# Nanobody design review: a sigma-70 region 4 domain protein

The target was an RNA polymerase sigma-70 region 4 domain-containing protein from the Patescibacteria group.

Target sequence: MSSKANKTVGYLLSLIKSSDKLNAREKDILTGRIKGETLKKIGKRYEVTAERIRQKEEEAILKLKKNIYQLILFSKLDNKINK

Starting nanobody sequence: QVQLVESGGGLVQAGDSLRLSCAASGRTFLINAIAWFRQAPGKEREFVAAIKWLGSSTYYADSVRGRFTISKDNAKNTVNLRMNSLKSEDTAIYYCAAQSILQLVVSPDPEEYVYWGQGTQVTVSS

Computed backbone of the complex, before any changes:
């Protein structure tokens, strides 16, 4: 994983952790997804289907939509500008 | 919700070329990468190629590197797979799949893809 990808992961995790828009389960789901957990694995943890976790992930992303998108886009633009 | 629709499959001869398209619609800001997978009868789904939705990085399975090219048209929200020098071993149902925006690393594991198309059949006769 490149140095820039590591920084982006850190920023995403910090954004999720500090959010006042997300409950603890939403934070756990998004954190697990960023760390590479599958929907199926998370679903087993909460005794729900993978599809239910996908829906929860989508809902949580929408609550942070602008901030997440700006962070991802900024990492791409910063890369272009610095080169 | 993200919808993915594949097109362009068909019956061709070994050595021929074919172009598959994957049209993405809905909440496409949810996508990190679009990938093609394929599944031959009696086999598991196999990673073929992927492209980052934001940016231009591409990834290929060793079995198709140099023969297949993945590209995207941002204006049309489509991802294309140009398949050259087709072999009988390329015969499969080809699926377009999308990875969540939060998964920053493109993966060859189909379980890491959350949106899937219906598939398009590619048959290469010898």
């Amino acid at each position: 994983m490149s140095s820039k990808a590591n920084k982006t992961v850190g920023y995403l995790l910090s954004l999720i952790k500090s959010s006042d828009k997300l409950n603890a389960r939403e934070k756990d789901i998004l954190t697990g997804r960023i760390k590479g957990e599958t929907l199926k694995k998370i679903g087993k943890r909460y005794e729900v289907t993978a599809e239910r976790i996908r829906q929860k992930e989508e809902e949580a992303i929408l609550k942070l939509k602008k901030n997440i998108y700006q962070l991802i886009l900024f990492s791409k633009l910063d890369n272009k500008i610095n080169k | 919700q993200v919808q993915l629709v594949e097109s362009g499959g068909g019956l061709v001869q070994a050595g021929d070329s074919l172009r598959l398209s994957c049209a993405a619609s809905g909440r496409t800001f949810l996508i990190n990468a679009i990938a093609w997978f394929r599944q031959a009868p009696g086999k598991e789904r196999e990673f073929v190629a992927a492209i980052k939705w934001l940016g231009s990085s591409t990834y290929y399975a060793d079995s198709v590197r140099g023969r297949f090219t993945i590209s995207k048209d941002n204006a049309k929200n489509t991802v294309n797979l140009r398949m050259n020098s087709l072999k009988s071993e390329d015969t499969a149902i080809y699926y377009c799949a999308a990875q969540s925006i939060l998964q920053l690393v493109v993966s060859p594991d189909p379980e890491e893809y959350v949106y899937w198309g219906q598939g398009t059949q590619v048959t290469v006769s010898s």

The site was mostly helical. The binder's CDR1 lay against target E58, I61, L62, K65 and Y69. Its CDR3 reached a hydrophobic patch formed by target L30, I34, I61 and I68, the charged R33, R54 and E57, and the edge of the G36–T38 loop.

Residues are numbered sequentially along each chain, not by an antibody scheme. All structures and binding effects here are computed and have yet to be confirmed by experiment. Each variant was built on, and compared with, the current lead, initially the starting design.

## 1. F29->L + E111->R

Here F29->L + E111->R lowered predicted binding. In CDR1, F29 had rested on target L62, K65 and Y69, while E111 in CDR3 only grazed target T38. The variant could not be placed reliably, so its contacts were unknown. Losing the aromatic ring may have mattered, but the substitutions were not separated.

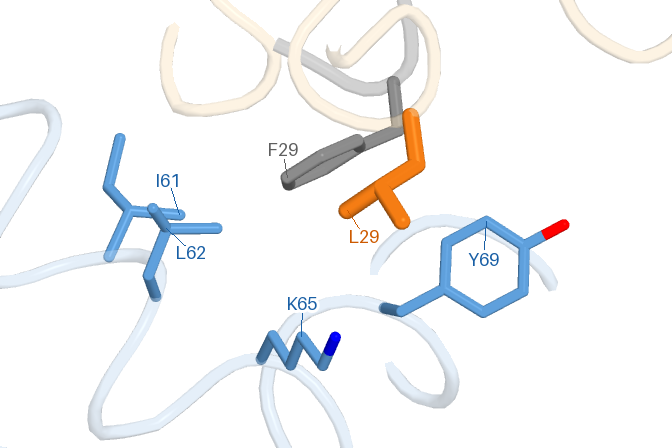
F29->L beside target I61, L62, K65 and Y69, with the old side chain gray, the new one orange and target residues blue. The close-ups each come from a single predicted structure, whose polar contacts are dashed; the text counts only contacts that most of the models share.

## 2. F29->Y + L102->G

Computationally, the binder carrying F29->Y + L102->G compared unfavorably with the current lead. L102 in CDR3 had sat among target L30, I34, I61 and I68. Glycine has no side chain to cover that patch, a plausible cost, although position 29 also gained a hydroxyl. No dependable pose emerged.

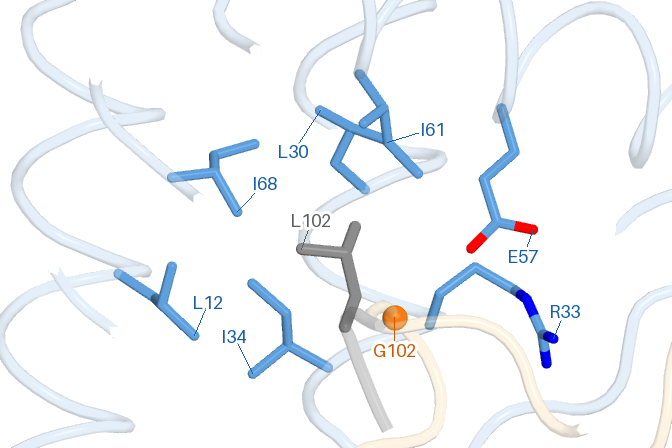
L102->G, overlaid on the earlier design's pose, near target L30, I34, I61 and I68.

## 3. V114->F

With V114->F, the binder was predicted to hold the target more loosely. The CDR3 valine had packed against target L39 and R54. The new binding mode was uncertain, but a phenyl ring may have been too bulky for this largely charged corner.

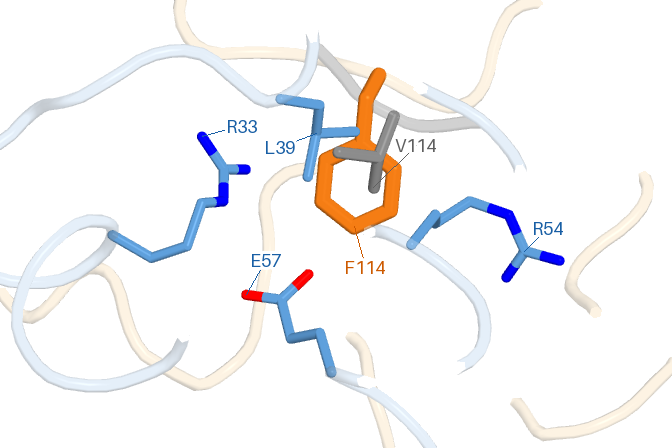
V114->F near target R33, L39, R54 and E57.

## 4. F29->Y + L30->H

F29->Y + L30->H was a predicted loss for binding. Binder L30 had lain against target E58 and I61, next to the surface covered by binder F29. Both substitutions added polarity to these CDR1 packing contacts. Without a trustworthy pose, neither could be singled out.

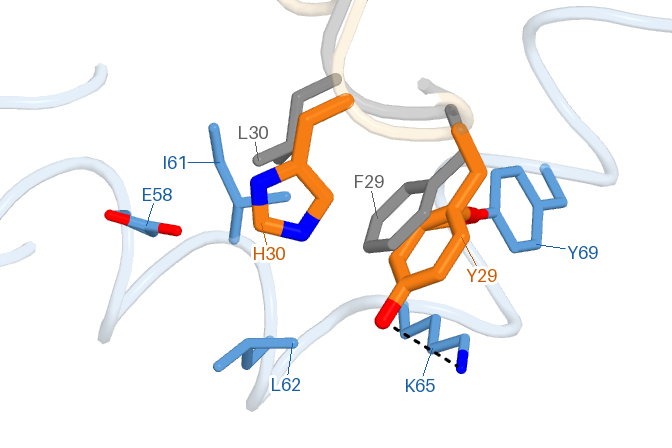
F29->Y + L30->H near target E58, I61, L62, K65 and Y69.

## 5. S100->H + L104->Y

S100->H + L104->Y seemed to hurt binding in the model. In CDR3, S100 had hydrogen-bonded to target E57, and L104 had touched target T8 and V9. Both replacements were bulky rings, so crowding was possible, though the complex was too uncertain to show it.

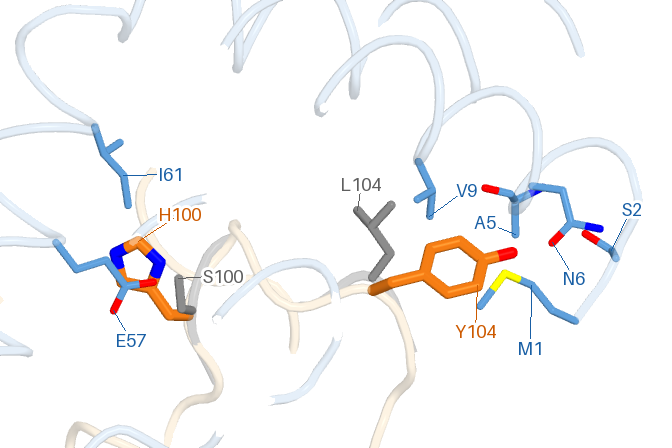
S100->H + L104->Y, overlaid on the earlier design's pose, near target A5, V9, E57 and I61.

## 6. L102->F + V114->N

The model suggested that L102->F + V114->N left affinity higher than before. F102 kept the leucine's contacts and reached further, to target L12 and I16. N114 gave up target L39, stayed against R54 and hydrogen-bonded to R33 and E57. An amide both accepts and donates hydrogen bonds, which suits such oppositely charged neighbors.

Binder Y115 also gained a hydrogen bond to target E58, while binder I101 left target I72. Either substitution could have driven the gain, and both entered the current lead.

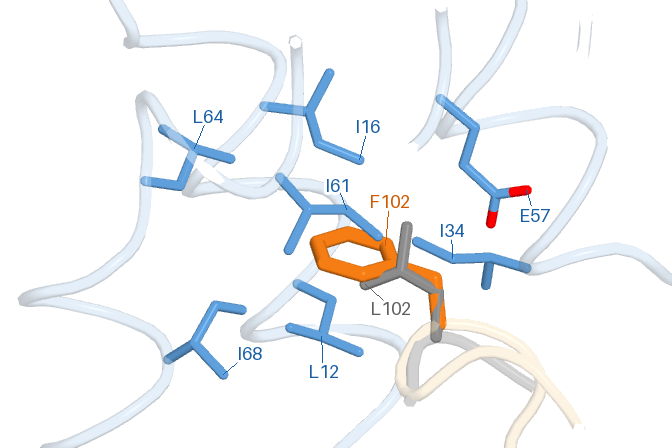
L102->F among target L12, I16, I34, I61, L64 and I68.

## 7. L104->V + D109->E

Here L104->V + D109->E reduced computed binding. L104 had been packing on target T8, V9 and L12, whereas D109, also in CDR3, scarcely met target T38. The shorter valine may have fallen short of that helix, but there was no reliable pose to check.

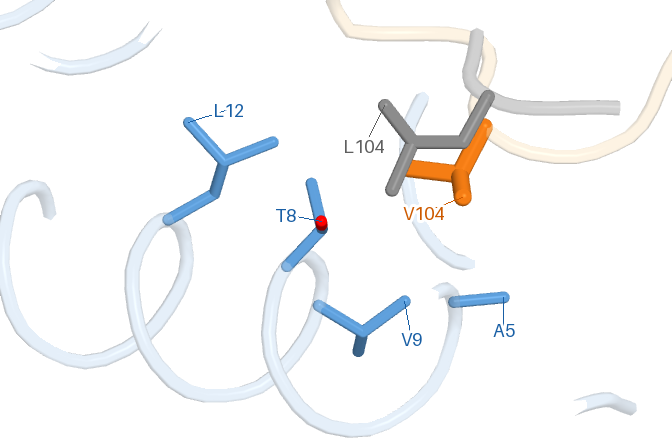
L104->V near target A5, T8, V9 and L12.

## 8. F102->V + N114->V

In the calculations, F102->V + N114->V bound less favorably than the current lead. V102 retained only target I61 from the hydrophobic patch. V114 regained target L39 but could not hydrogen-bond to R33 or E57, and the bond from binder Y115 to target E58 disappeared. New contacts from binder L54 to the backbone of target K76, and from binder I101 to target I72, apparently did not compensate.

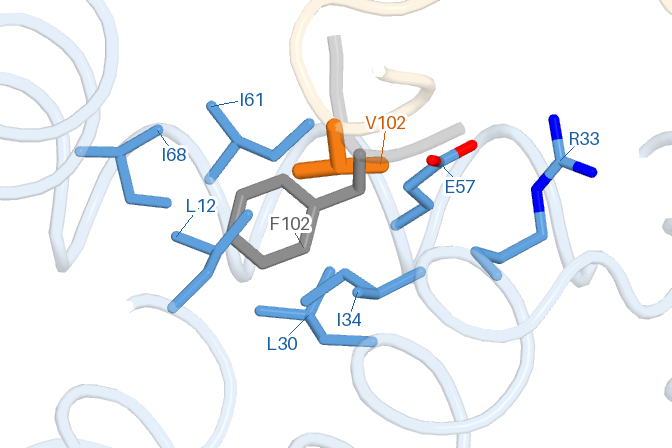
F102->V near target L12, L30, I34, I61 and I68.

## 9. R27->V + E112->Y

The binder with R27->V + E112->Y was predicted to bind more tightly. In CDR1, V27 lost the arginine's salt bridge to target E58 and only brushed L62. In CDR3, E112 had hovered at the edge of the target loop. Y112 packed on target G36 and T38, hydrogen-bonded to the G36 backbone, and used its own backbone to bond with target R33.

The loop contacts offered the likelier explanation, though neither substitution was tested alone. Both were carried forward.

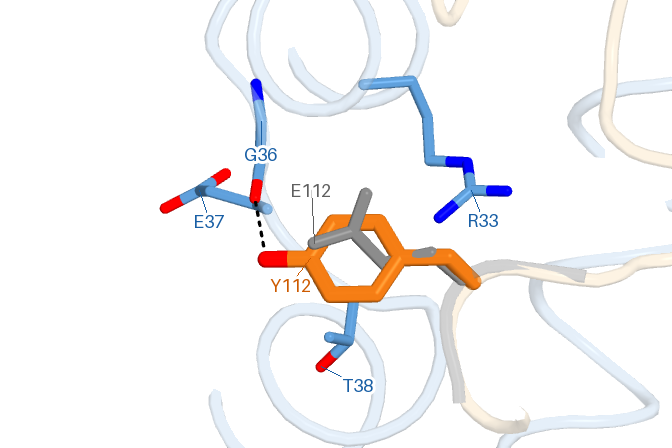
E112->Y beside target R33, G36, E37 and T38.

## 10. Y112->E + N114->S

Y112->E + N114->S was a large loss for predicted binding. E112 kept contact with target T38 but lost the hydrogen bonds to R33 and G36. It also restored a negative charge near target E37. S114 preserved the asparagine's partners, so the visible damage lay at position 112, although a cost from serine could not be excluded.

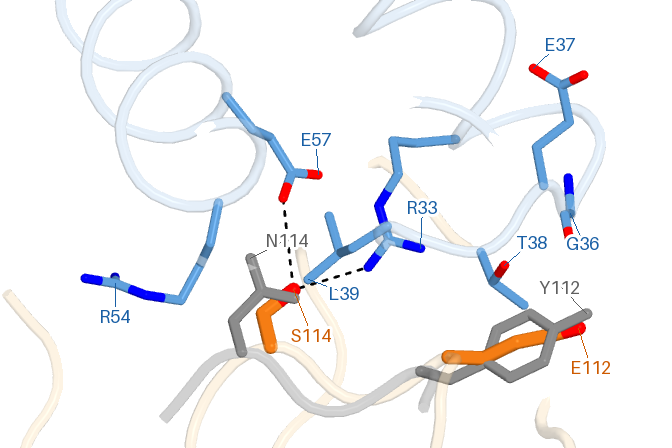
Y112->E + N114->S near target R33, G36, E37, T38, R54 and E57.

## 11. Y112->Q

Y112->Q appeared to help modelled binding. Glutamine kept the hydrogen bonds to target R33 and G36 while shedding the ring's packing on G36 and T38. The ring was therefore dispensable, and a neutral hydrogen-bond donor seemed to suit the loop backbone. The contacts did not explain why glutamine surpassed tyrosine. Q112 joined the current lead.

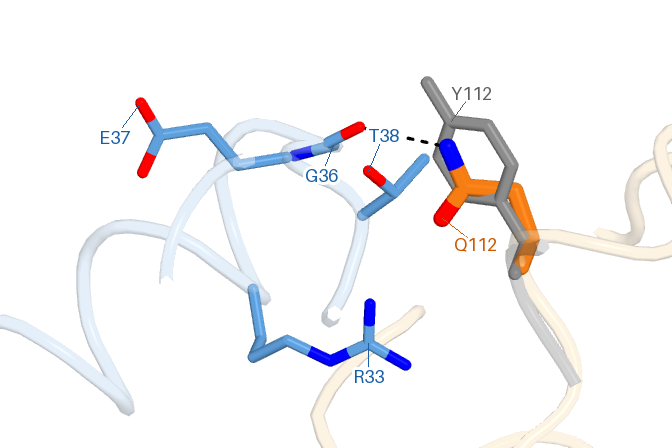
Y112->Q beside target R33, G36, E37 and T38.

## 12. F29->A + N114->S

The model put affinity far lower after F29->A + N114->S. A29 still touched target Y69 but no longer reached K65. S114 again bonded to target R33 and E57. Binder Y115 lost its hydrogen bond to target E58, which binder Q1 now packed against.

Removing the ring was a plausible cause. However, serine 114 was shared with the steep drop in variant 10, so it remained suspect despite its intact contacts.

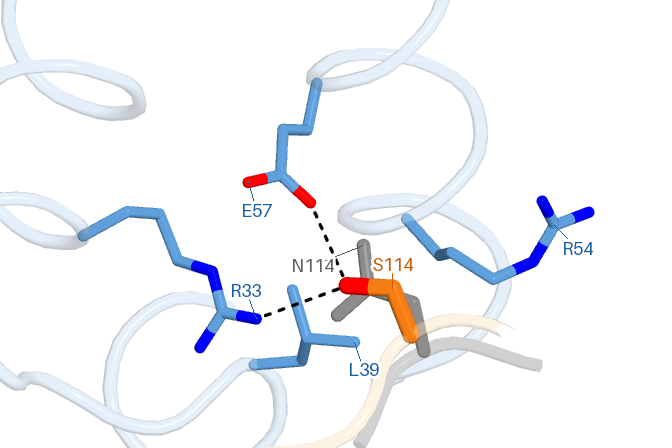
N114->S near target R33, L39, R54 and E57.

## 13. L30->M + N32->G

Here L30->M + N32->G raised predicted binding. M30 touched target E58, I61 and L62, just as leucine had, and CDR1 position 32 made no stable target contact before or after. Binder F102 gained a backbone-to-backbone hydrogen bond with target I34 but left I68, and binder I101 left target I61.

Glycine may have let the loops settle differently, as the substituted residues' own contacts did not account for the gain. Both were kept.

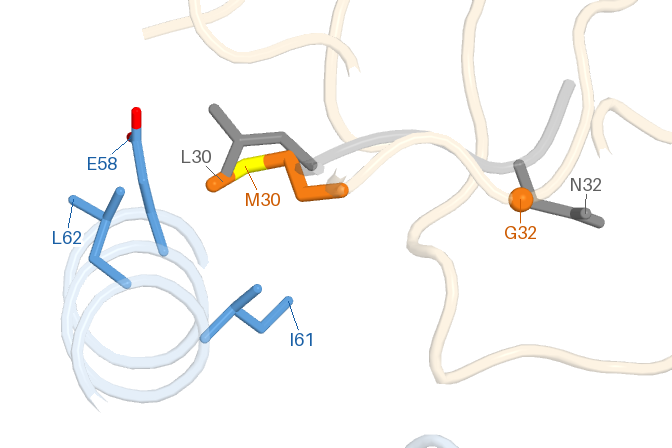
L30->M + N32->G, with target E58, I61 and L62.

## 14. S100->T + L104->Q

Computationally, the binder carrying S100->T + L104->Q bound favorably compared with the current lead. T100 kept the hydrogen bond to target E57 and, with its extra methyl group, added packing on E57 and I61. Q104 covered target T8, V9 and L12 as leucine had, suggesting that reach mattered more there than hydrophobicity.

Binder L54 in CDR2 picked up target S75, and binder I101 picked up target L71. The pair was carried forward, with the individual contributions unresolved.

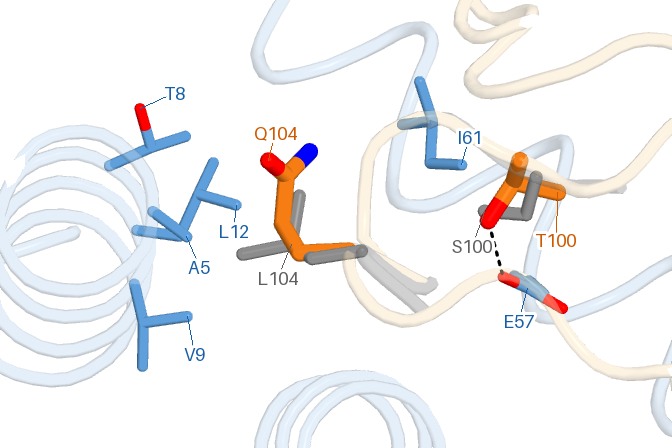
S100->T + L104->Q near target T8, V9, L12, E57 and I61.

## 15. E111->R

With E111->R, predicted binding was about the same, and the current lead stood. Glutamate had packed on target T38, while arginine only skimmed T38 and L39. Tolerance of a charge reversal suggested a peripheral position. It also pointed to F29->L as the cost in variant 1, albeit on a different background.

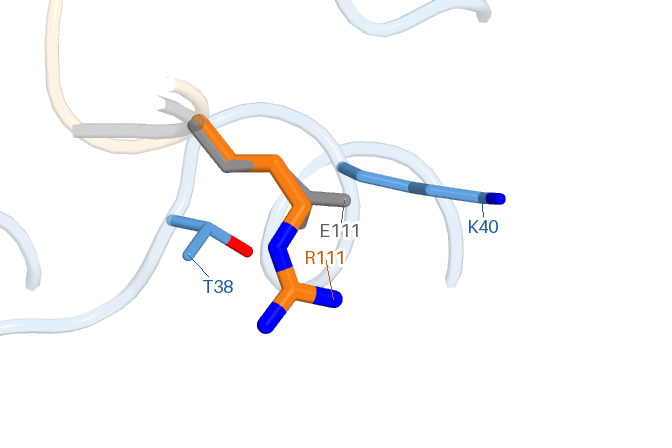
E111->R near target T38 and K40.

## 16. M30->L

M30->L was essentially neutral for computed binding and was not adopted. Leucine kept target I61 but lost E58 and L62, while binder F102 regained target I68. Either aliphatic side chain apparently served, which hinted that N32->G had contributed to the gain in variant 13.

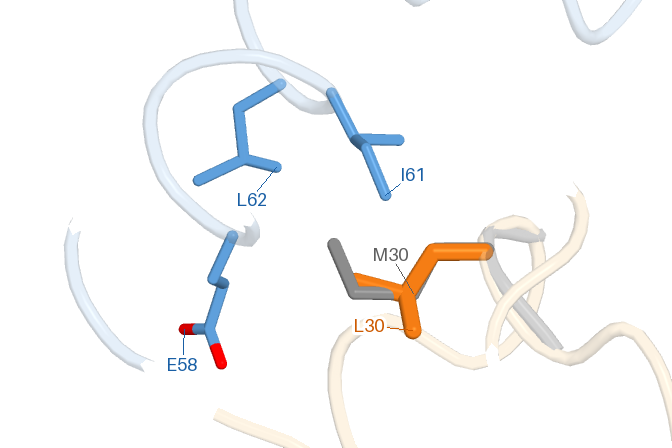
M30->L beside target E58, I61 and L62.

## 17. T100->N + I101->Y

T100->N + I101->Y seemed to weaken binding in the prediction. N100 still hydrogen-bonded to target E57 and touched I61, but no longer packed on E57. Y101 added target L12 to the isoleucine's contacts with I68 and L71.

Elsewhere, binder F102 traded target L30 for I68, binder Q103 lost its packing on target R33, and binder L54 left target S75. The larger side chains may have nudged CDR3 out of position.

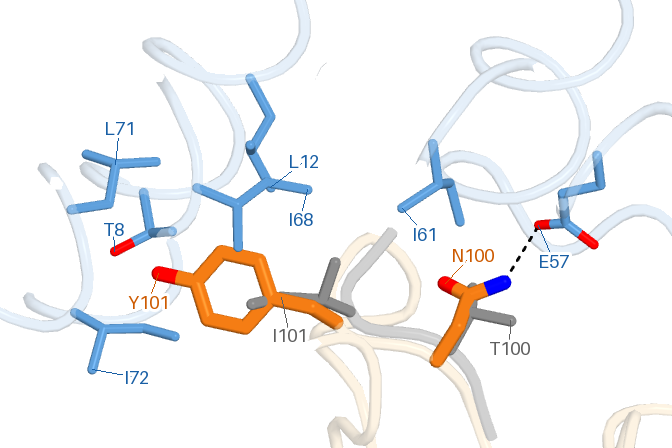
T100->N + I101->Y near target L12, E57, I61, I68 and L71.

## 18. F29->W + D109->N

The model suggested that F29->W + D109->N left affinity roughly where it was, so neither was kept. W29 retained target L62, K65, I68 and Y69 and added I61. N109, like aspartate, had only marginal contact with target T38. The helix face seemed to accommodate a larger ring without an evident benefit.

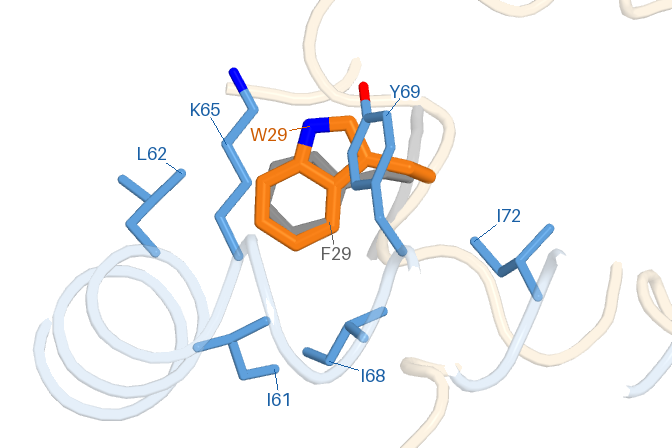
F29->W near target I61, L62, K65, I68 and Y69.

## 19. M30->L + F102->I

Here M30->L + F102->I lowered predicted binding. Binder L30 matched the methionine's contacts. I102 held target L30, I34 and I61 but lost L12, I16 and L64. Binder I101 shifted from target L71 to I72, binder L54 left target S75, and binder Q103 stopped packing on target R33.

Because M30->L alone had been neutral on this lead, F102->I was the likely cause, with isoleucine too small to span the patch.

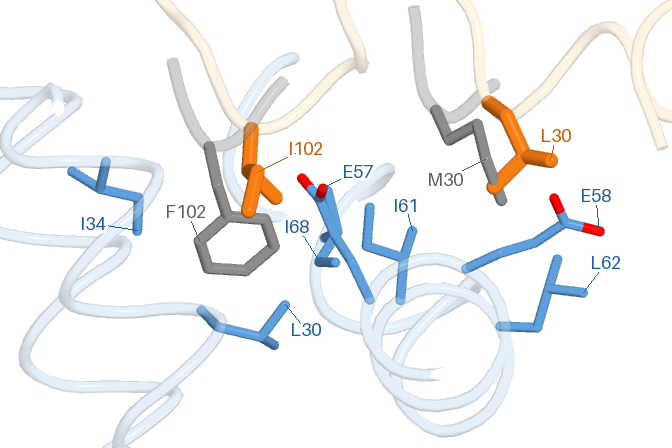
M30->L + F102->I near target L30, I34, E58, I61 and L62.

## The final design

Variant 14 was the best overall, with a confidently modelled interface and far better predicted binding than the start. It carried R27->V + L30->M + N32->G + S100->T + L102->F + L104->Q + E112->Q + V114->N.

Final nanobody sequence: QVQLVESGGGLVQAGDSLRLSCAASGVTFMIGAIAWFRQAPGKEREFVAAIKWLGSSTYYADSVRGRFTISKDNAKNTVNLRMNSLKSEDTAIYYCAAQTIFQQVVSPDPEQYNYWGQGTQVTVSS

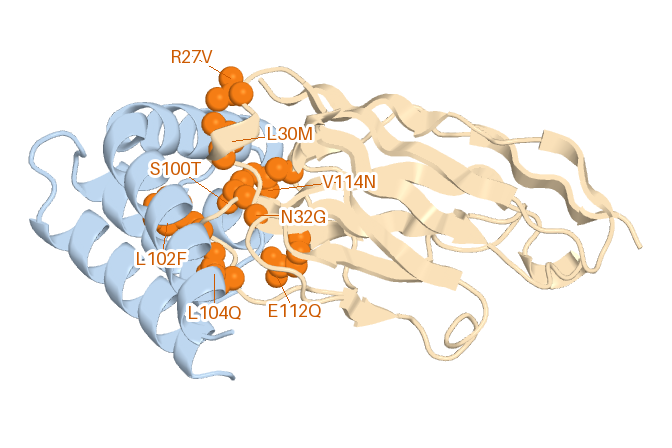
The whole final complex, with the target pale blue, the binder pale orange and side chains that differ from the start as orange spheres.

## What this target wants from a binder

The predictions favored a CDR3 combining hydrophobic packing with neutral hydrogen bonds. At binder position 102, phenylalanine spanned target L12, I16, L30, I34, I61 and L64, and variants with glycine, valine or isoleucine there all fared worse. Asparagine at 114 bridged target R33 and E57, while glutamine at 112 engaged R33 and the G36 backbone. Small, hydroxyl-bearing threonine at 100 suited target E57, and glutamine or leucine at 104 reached target T8, V9 and L12. Binder Q103 and Y115, never varied, bonded to target R33 and E58 respectively.

In CDR1, the predictions favored phenylalanine or tryptophan at 29 against target L62, K65 and Y69, with methionine or leucine at 30 and possibly glycine at 32. The salt bridge from binder R27 was expendable, and positions 109 and 111 appeared peripheral.

The clearest choices to avoid were a smaller side chain at 102 and phenylalanine at 114. Evidence from paired substitutions also argued against leucine, alanine or tyrosine at 29, histidine at 30, bulkier residues at 100 and 101, valine or tyrosine at 104, glutamate at 112 and serine at 114.